# Reading a minibinder's interface with a fatty-acid binding protein

The starting design is a 92-residue minibinder that rests its second and third helices against a mostly helical patch of its target, a cytosolic fatty-acid binding domain-containing protein from jawed vertebrates (Gnathostomata). None of these binders has been made or assayed, and every structure and binding effect is computed.

Target sequence: MAPPDFSGTWNMVSNENFDRYMQSLGIDLITRNLAKLIKPQKIIEQSGDSFVIRTLSSLRNYRVQFTLGQEFDEDTKGLDNRKCKTLVTLDNGHLICVQKGEKKNRGWKHWINGDDLHLELSCEDQVCKQVYRRVQEAC

Starting binder sequence: SRRRRYRRRLRRARRRLRRLRREFRAGGGDYEEFEEVQKEVLATAIEAIKAEELPEEELIELFKRLAAAQGNPPESIEILLEIIDVLEERLQ

A model of the two together, with the target as the first chain:
């Protein structure tokens, strides 16, 4: 089965349990409240097994680059400021990420359902559920 | 109404902040009460923005300034009072 095409520009439409997820990462009260006002845009560029995911917002921009199946060093500078050994794989149409480091059960999952990009962020006992909508290019 | 309840919470928070400002200027001040009022203002802001669909761009900038002022209650109080001013204007 060919992998889904994650490429595109995606705007956030919902964000559940983000505060508790951020708290599990040790993010301070003020930053958590600021981050809850943010509606980021994701830009995903996919070429074969290689991905660049940019998360753009008025608070900060974050970029991660990886190849499926190849563990890499991830620096979450500007988020929770940790270093992780990160591995992303594809399983039944889901991008599954494990971020090994100080925090247990840390990772994420991306998958597509129609025009919606779903993201689950996990850390310890917290799961944040986000939904993004594909931006349609006007022709 | 819901807007009226938000405005009442903000007026109460403003009075507490003005008292705390006087206390910190006088060399005292209750850090725990300051933290409680800051939390209440931030909670009220988030609730009001979402429930009343308020524009958030100006508040985002004020929140950034507040984050940079962490550890400085007198500076933080001035920024919190600005946040309250913006919210009350939008909740009229």
């Amino acid at each position: 089965m060919a992998p889904p095409d994650f490429s595109g520009t995606w705007n956030m439409v919902s964000n559940e349990n983000f505060d508790r997820y951020m708290q599990s990462l040790g993010i301070d009260l003020i930053t958590r409240n600021l981050a809850k006002l943010i509606k980021p845009q994701k830009i995903i560029e996919q070429s074969g097994d290689s991905f660049v995911i940019r998360t753009l917002s008025s608070l900060r921009n974050y970029r991660v680059q990886f190849t499926l199946g190849q563990e890499f060093d991830e620096d979450t500078k500007g988020l929770d400021n940790r270093k992780c050994k990160t591995l992303v794989t594809l399983d039944n149409g889901h991008l599954i990420c494990v971020q090994k480091g100080e925090k247990k059960n840390r990772g994420w999952k991306h998958w597509i359902n129609g025009d919606d990009l779903h993201l689950e962020l996990s850390c310890e006992d917290q799961v944040c559920k986000q939904v993004y909508r594909r931006v349609q290019e006007a022709c | 109404s819901r807007r009226r309840r938000y405005r009442r919470r903000l007026r109460r928070a403003r009075r507490r902040l003005r008292r705390l400002r006087r206390e910190f200027r006088a060399g005292g001040g209750d850090y725990e009460e300051f933290e409680e009022v800051q939390k209440e203002v931030l909670a009220t802001a988030i609730e009001a923005i979402k429930a009343e669909e308020l524009p958030e761009e100006e508040l985002i900038e004020l929140f950034k300034r507040l984050a940079a002022a962490q550890g400085n209650p007198p500076e933080s109080i001035e920024i919190l009072l600005e946040i309250i001013d913006v919210l009350e204007e939008r909740l009229q």

From binder helix 2, Q38, K39, L42, I46 and I49 line up along target L29, I30, N33 and L37. From helix 3, I60, F63 and L66 cover target I30, N33, L34, L37 and I38. Binder K64 hydrogen-bonds to the backbone of target S58, and binder Q70, in a loop, hydrogen-bonds to target D28 while touching I30.

Each mutant is built on the best design so far, called the incumbent, and compared with it. The starting design is the first incumbent.

## The helical face over target I30, N33 and L37

Mutant 1 carries L42V/I49M, both on helix 2. Binder L42 lies against target I30 and N33, and binder I49 against target L37. In which direction does the pair shift predicted affinity?

Result: Downward; affinity likely drops. The mutant has no reliable modelled placement, so its contacts are unknown. Valine may be too short, or flexible methionine may fit less snugly than isoleucine, but the two effects cannot be separated.

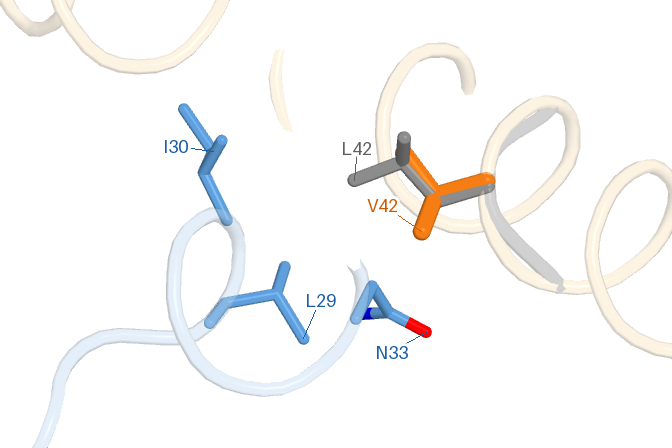
L42V, overlaid on the incumbent's pose near target L29, I30 and N33, with the old side chain in gray, the new one in orange and target residues in blue. The close-ups each come from a single predicted structure, whose polar contacts are dashed; a bond that most other predictions lack is treated as absent in the text.

Mutant 2 makes the single edit L42F, putting an aromatic ring in place of the leucine that meets target I30 and N33. Would it be worth keeping for binding purposes?

Result: No, predicted binding declines sharply. No trustworthy pose emerges. Phenylalanine is hydrophobic too, so the likely trouble is the size and flat shape of its ring.

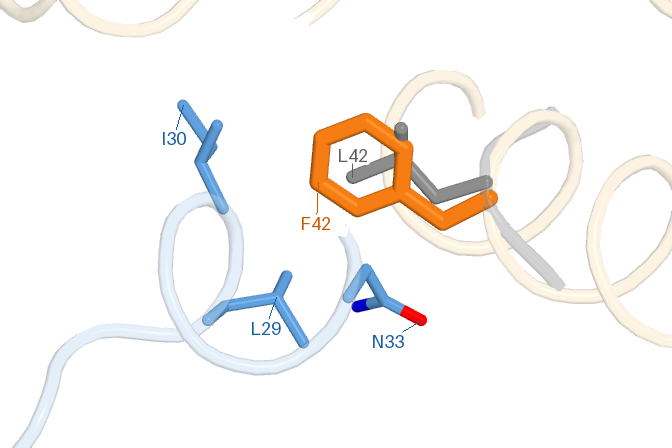
L42F, overlaid on the incumbent's pose beside target L29, I30 and N33.

Mutant 3 combines Q38V/I46K on helix 2. Binder Q38 touches target I30, while I46 sits against target N33 and L37. Is this mutant expected to bind better than the incumbent, worse, or the same?

Result: Worse, by prediction, and its position on the target is uncertain. A charged lysine next to the nonpolar target L37 is a plausible cost, though the loss of binder Q38 could matter as well.

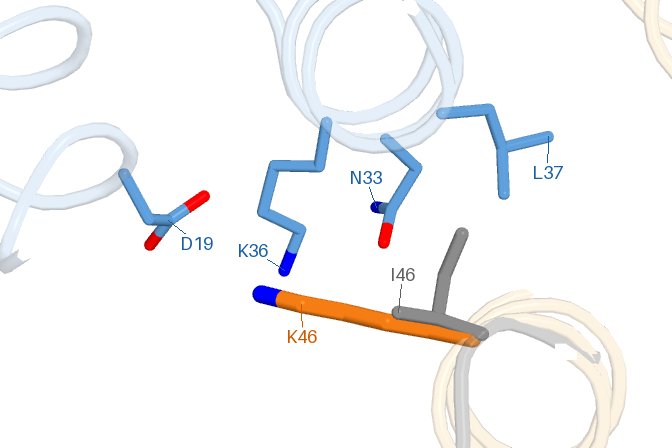
I46K, overlaid on the incumbent's pose among target D19, N33, K36 and L37.

Mutant 4 carries F63Y on helix 3, adding a hydroxyl to the ring that contacts target N33, L34 and L37. Would you label it a gain, a loss or neutral?

Result: A predicted loss. There is no dependable pose to inspect. The hydroxyl may land in largely nonpolar surroundings, where it would give up water without finding a hydrogen-bond partner.

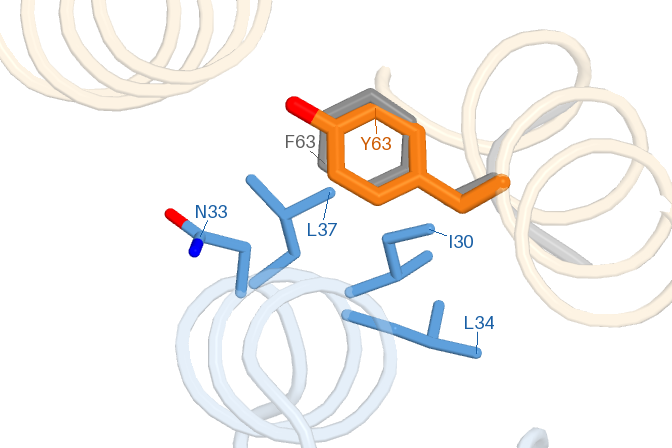
F63Y with target I30, N33, L34 and L37.

Mutant 5, L42Q/I46Q, places amides on successive turns of helix 2. The original side chains together span target I30, N33 and L37. Does the pair raise, lower or preserve modelled binding?

Result: It lowers modelled binding greatly, leaving no convincing bound arrangement. Glutamine could in principle hydrogen-bond with target N33, but the outcome suggests that this stretch needs nonpolar packing. Neither edit can be blamed individually.

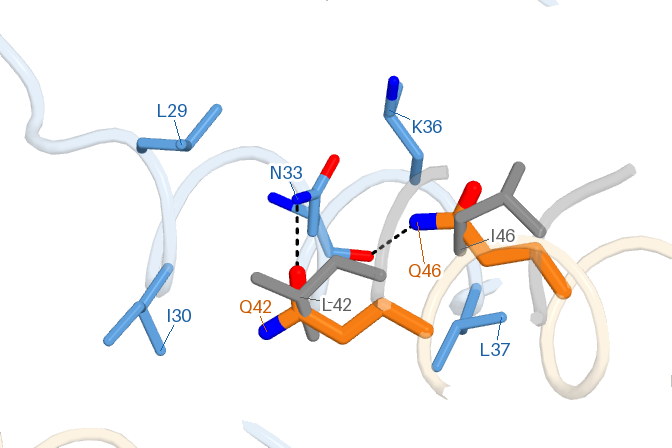
L42Q/I46Q with target L29, I30, N33, K36 and L37.

Mutant 6 carries Q38S, which shortens the helix 2 residue leaning on target I30 while keeping it polar. Which way does predicted affinity move?

Result: Downward; affinity likely drops a long way. The new contacts cannot be read with confidence. Serine probably lacks the reach to cover target I30, and it also favors a helix less than glutamine does.

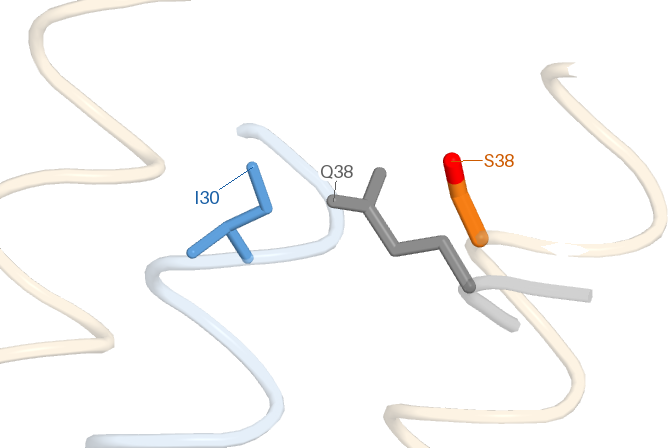
Q38S beside target I30.

## In and around the contact faces of helices 2 and 3

Mutant 7, still built on the starting design, carries A43E. This helix 2 alanine has no consistent contact with the target. Would a glutamate here be worth adopting?

Result: Yes, predicted binding improves, and A43E joins the incumbent. E43 makes no lasting target contact either, so the contacts do not explain the gain. An effect on the helix or on the binder's charge balance is possible.

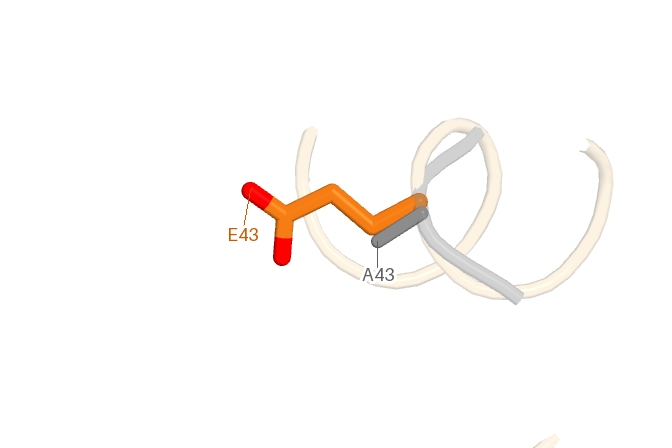
A43E, with no target residue near enough to be drawn.

Mutant 8 carries I46V, trimming one carbon from the helix 2 side chain that rests on target N33 and L37. Is it better, worse or the same for predicted binding?

Result: Far better in the prediction, so the incumbent becomes A43E/I46V. V46 keeps target N33 and L37 and adds K36, although binder Q70 loses its hydrogen bond to target D28 in this model. The smaller side chain, still branched and nonpolar, may let helix 2 settle closer to the target.

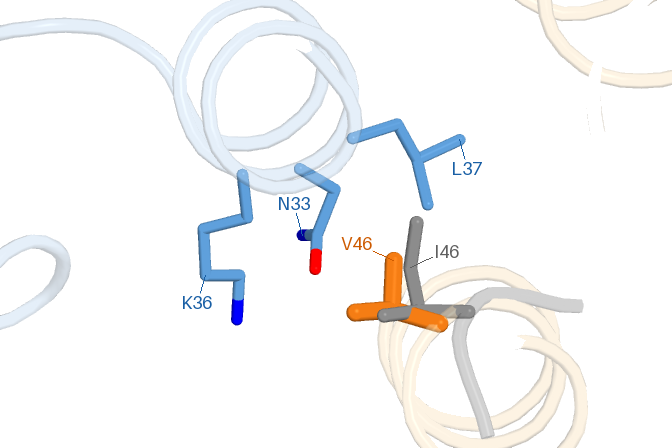
I46V with target N33, K36 and L37.

Mutant 9 combines E56P/A67I, toward opposite ends of helix 3. Binder E56 only grazes target L37, and A67 only grazes target I30. Is this a gain, a loss or neutral?

Result: A predicted gain, and both edits are carried forward. P56 remains at the fringe of target L37, whereas I67 now fits against target I30 and T31. That added nonpolar packing is an appealing explanation, but proline may also help to define the start of the helix, and neither edit is tried alone.

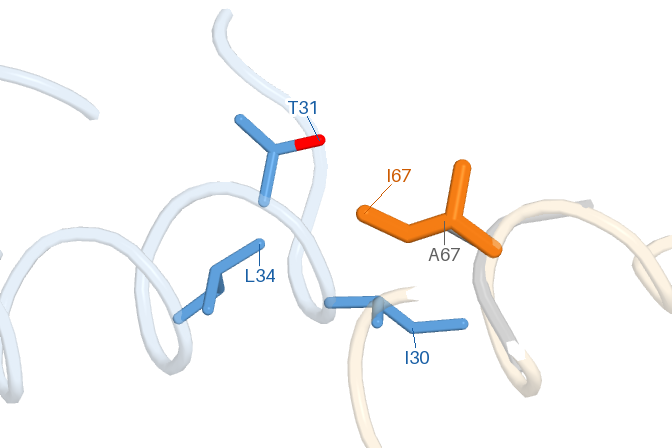
A67I with target I30, T31 and L34.

Mutant 10 applies L42F to this updated incumbent, in which binder L42 contacts target L29 as well as I30 and N33. Does the ring raise, lower or preserve binding in this setting?

Result: It lowers computed binding steeply. F42 retains target I30 and N33 but not L29. Farther away, binder K50 loses a hydrogen bond to the backbone of target K36, and binder I60 parts from target L37. The ring seems to push the partners out of alignment, which would also fit its earlier showing.

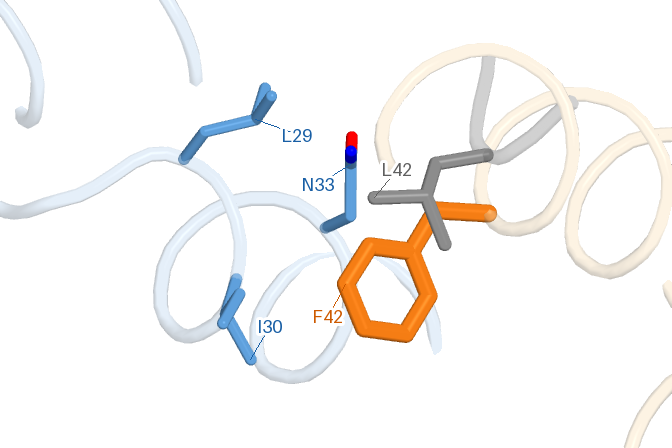
L42F with target L29, I30 and N33.

## Side chains around target L29, L34 and L37

Mutant 11 carries L59V on helix 3, where the leucine makes only glancing contact with target L37. In which direction does affinity shift?

Result: Neither direction; affinity is likely about unchanged, and the incumbent keeps L59. Valine brushes target L37 just as lightly, which suggests that neither side chain supplies much of the interface.

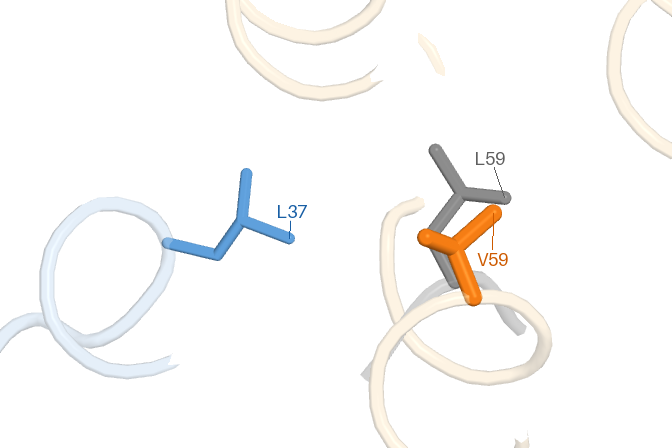
L59V beside target L37.

Mutant 12 carries F63L, exchanging the helix 3 ring over target N33, L34 and L37 for a smaller aliphatic group. Is that worth keeping for binding?

Result: Not especially; predicted binding barely changes, and F63 stays. L63 holds on to target L34 alone, but binder L59 now engages target L37 and may make up the difference. Taken with F63Y, tried on the starting design, this suggests that nonpolar character matters more here than aromaticity.

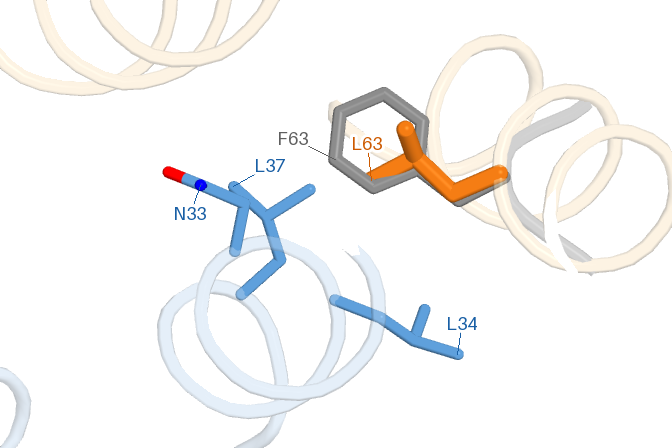
F63L with target N33, L34 and L37.

Mutant 13 carries K39L on helix 2, replacing the lysine that lies along target L29 with a hydrophobic residue. Is it better than the incumbent, worse, or the same?

Result: Worse for predicted binding. L39 still meets target L29, so the contacts offer no clear cause. Lysine may suit this spot because its long carbon chain can rest on a leucine while its charged tip stays in water.

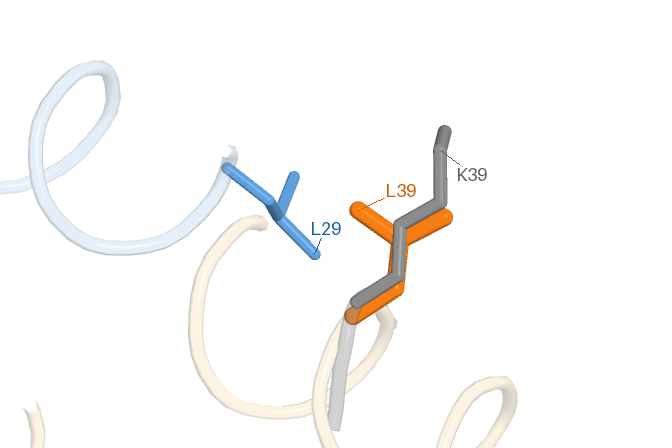
K39L beside target L29.

## Along helix 3

Mutant 14 carries A68E, adding a negative charge where the binder's alanine has no persistent target contact. Would you call it a gain, a loss or neutral?

Result: Neutral in the prediction, and the edit is not retained. E68 also stays clear of the target. The contrast with A43E suggests that the value of an added glutamate depends on its context.

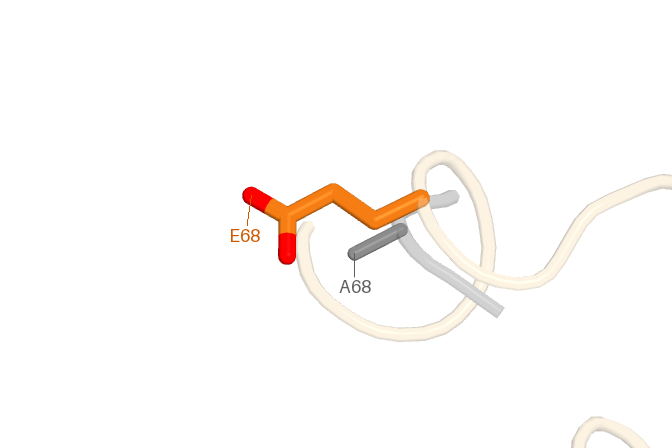
A68E, with no target residue close enough to show.

Mutant 15 carries I60M. The binder's branched isoleucine nestles among target L34, L37 and I38, and methionine is longer and unbranched. Does the exchange raise, lower or preserve binding?

Result: It roughly preserves predicted binding, and the incumbent stands. M60 reaches the same target residues, probably because its flexible nonpolar chain can adapt to the same surface.

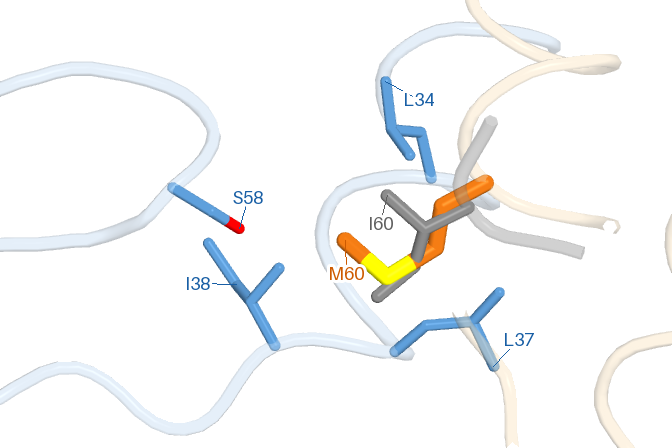
I60M with target L34, L37, I38 and S58.

Mutant 16 carries I60G, putting glycine at that same position facing target L34, L37 and I38. Which way do you expect affinity to go?

Result: Downward; affinity likely falls a great deal. G60 has only a faint contact with target L34. Since methionine is tolerated, the position appears to need nonpolar bulk more than an exact shape. Glycine may also loosen the helix.

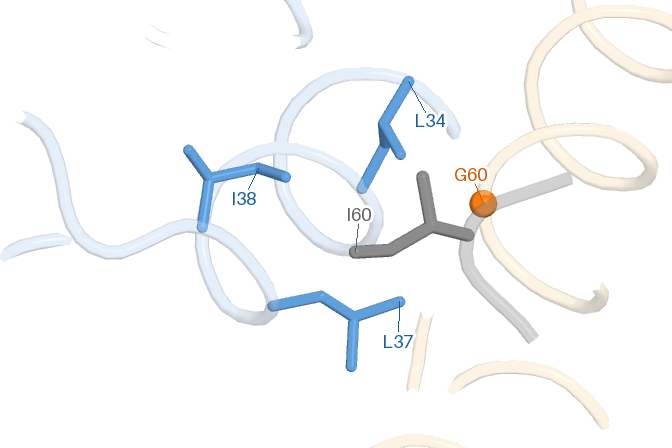
I60G with target L34, L37 and I38.

Mutant 17 carries L66V, swapping the binder leucine that meets target I30 for a shorter, beta-branched residue. Would this edit be worth adopting?

Result: No, predicted binding declines. V66 still touches target I30, but binder L42 loses its contact with target L29. The shorter side chain may alter how the two binder helices sit together on the target.

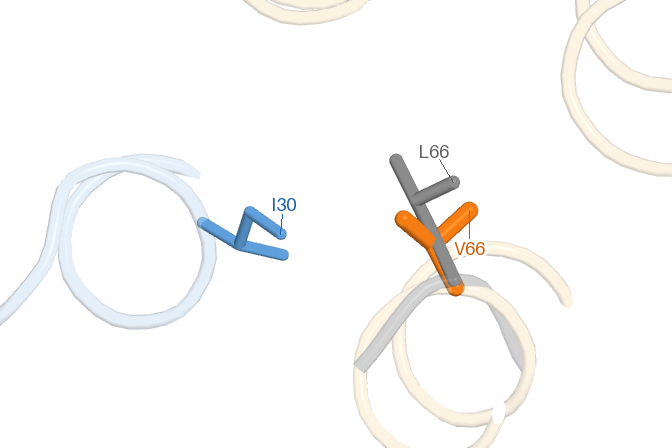
L66V beside target I30.

## The interface as a whole

The best design is mutant 9, which carries A43E/I46V/E56P/A67I relative to the start. It is predicted to bind far better than the starting design, and its interface is modelled with confidence.

Final binder sequence: SRRRRYRRRLRRARRRLRRLRREFRAGGGDYEEFEEVQKEVLETAVEAIKAEELPPEELIELFKRLIAAQGNPPESIEILLEIIDVLEERLQ

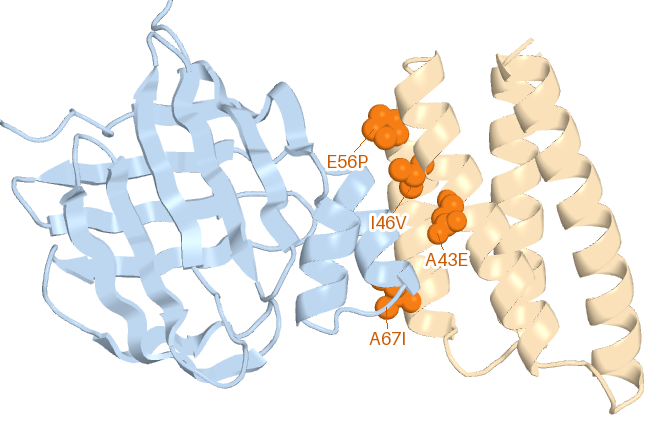
The whole final complex, with the target in pale blue, the binder in pale orange and the side chains that differ from the start as orange spheres.

The predictions favor closely fitted nonpolar side chains over target L29, I30, L34, L37 and I38. On binder helix 2, size matters: leucine is preferred at 42 and valine at 46, with I49 alongside on target L37. Nearby, the long polar side chains of Q38 and K39 do better than serine and leucine, respectively.

On binder helix 3, the predictions allow more freedom of shape, with isoleucine or methionine at 60 and phenylalanine or leucine at 63. They prefer leucine to valine at 66, and they favor I67 together with P56. Away from the contact surface, E43 on helix 2 helps for reasons that remain unclear. The final model also has hydrogen bonds from binder K50 and K64 to the backbones of target K36 and S58, and from binder Q70 to target D28, though no mutant edits those binder residues.

The changes to avoid, according to the predictions, are a phenylalanine at binder position 42, a tyrosine at 63, glutamines at 42 and 46 together, and cutting back the side chains at 38, 60 or 66.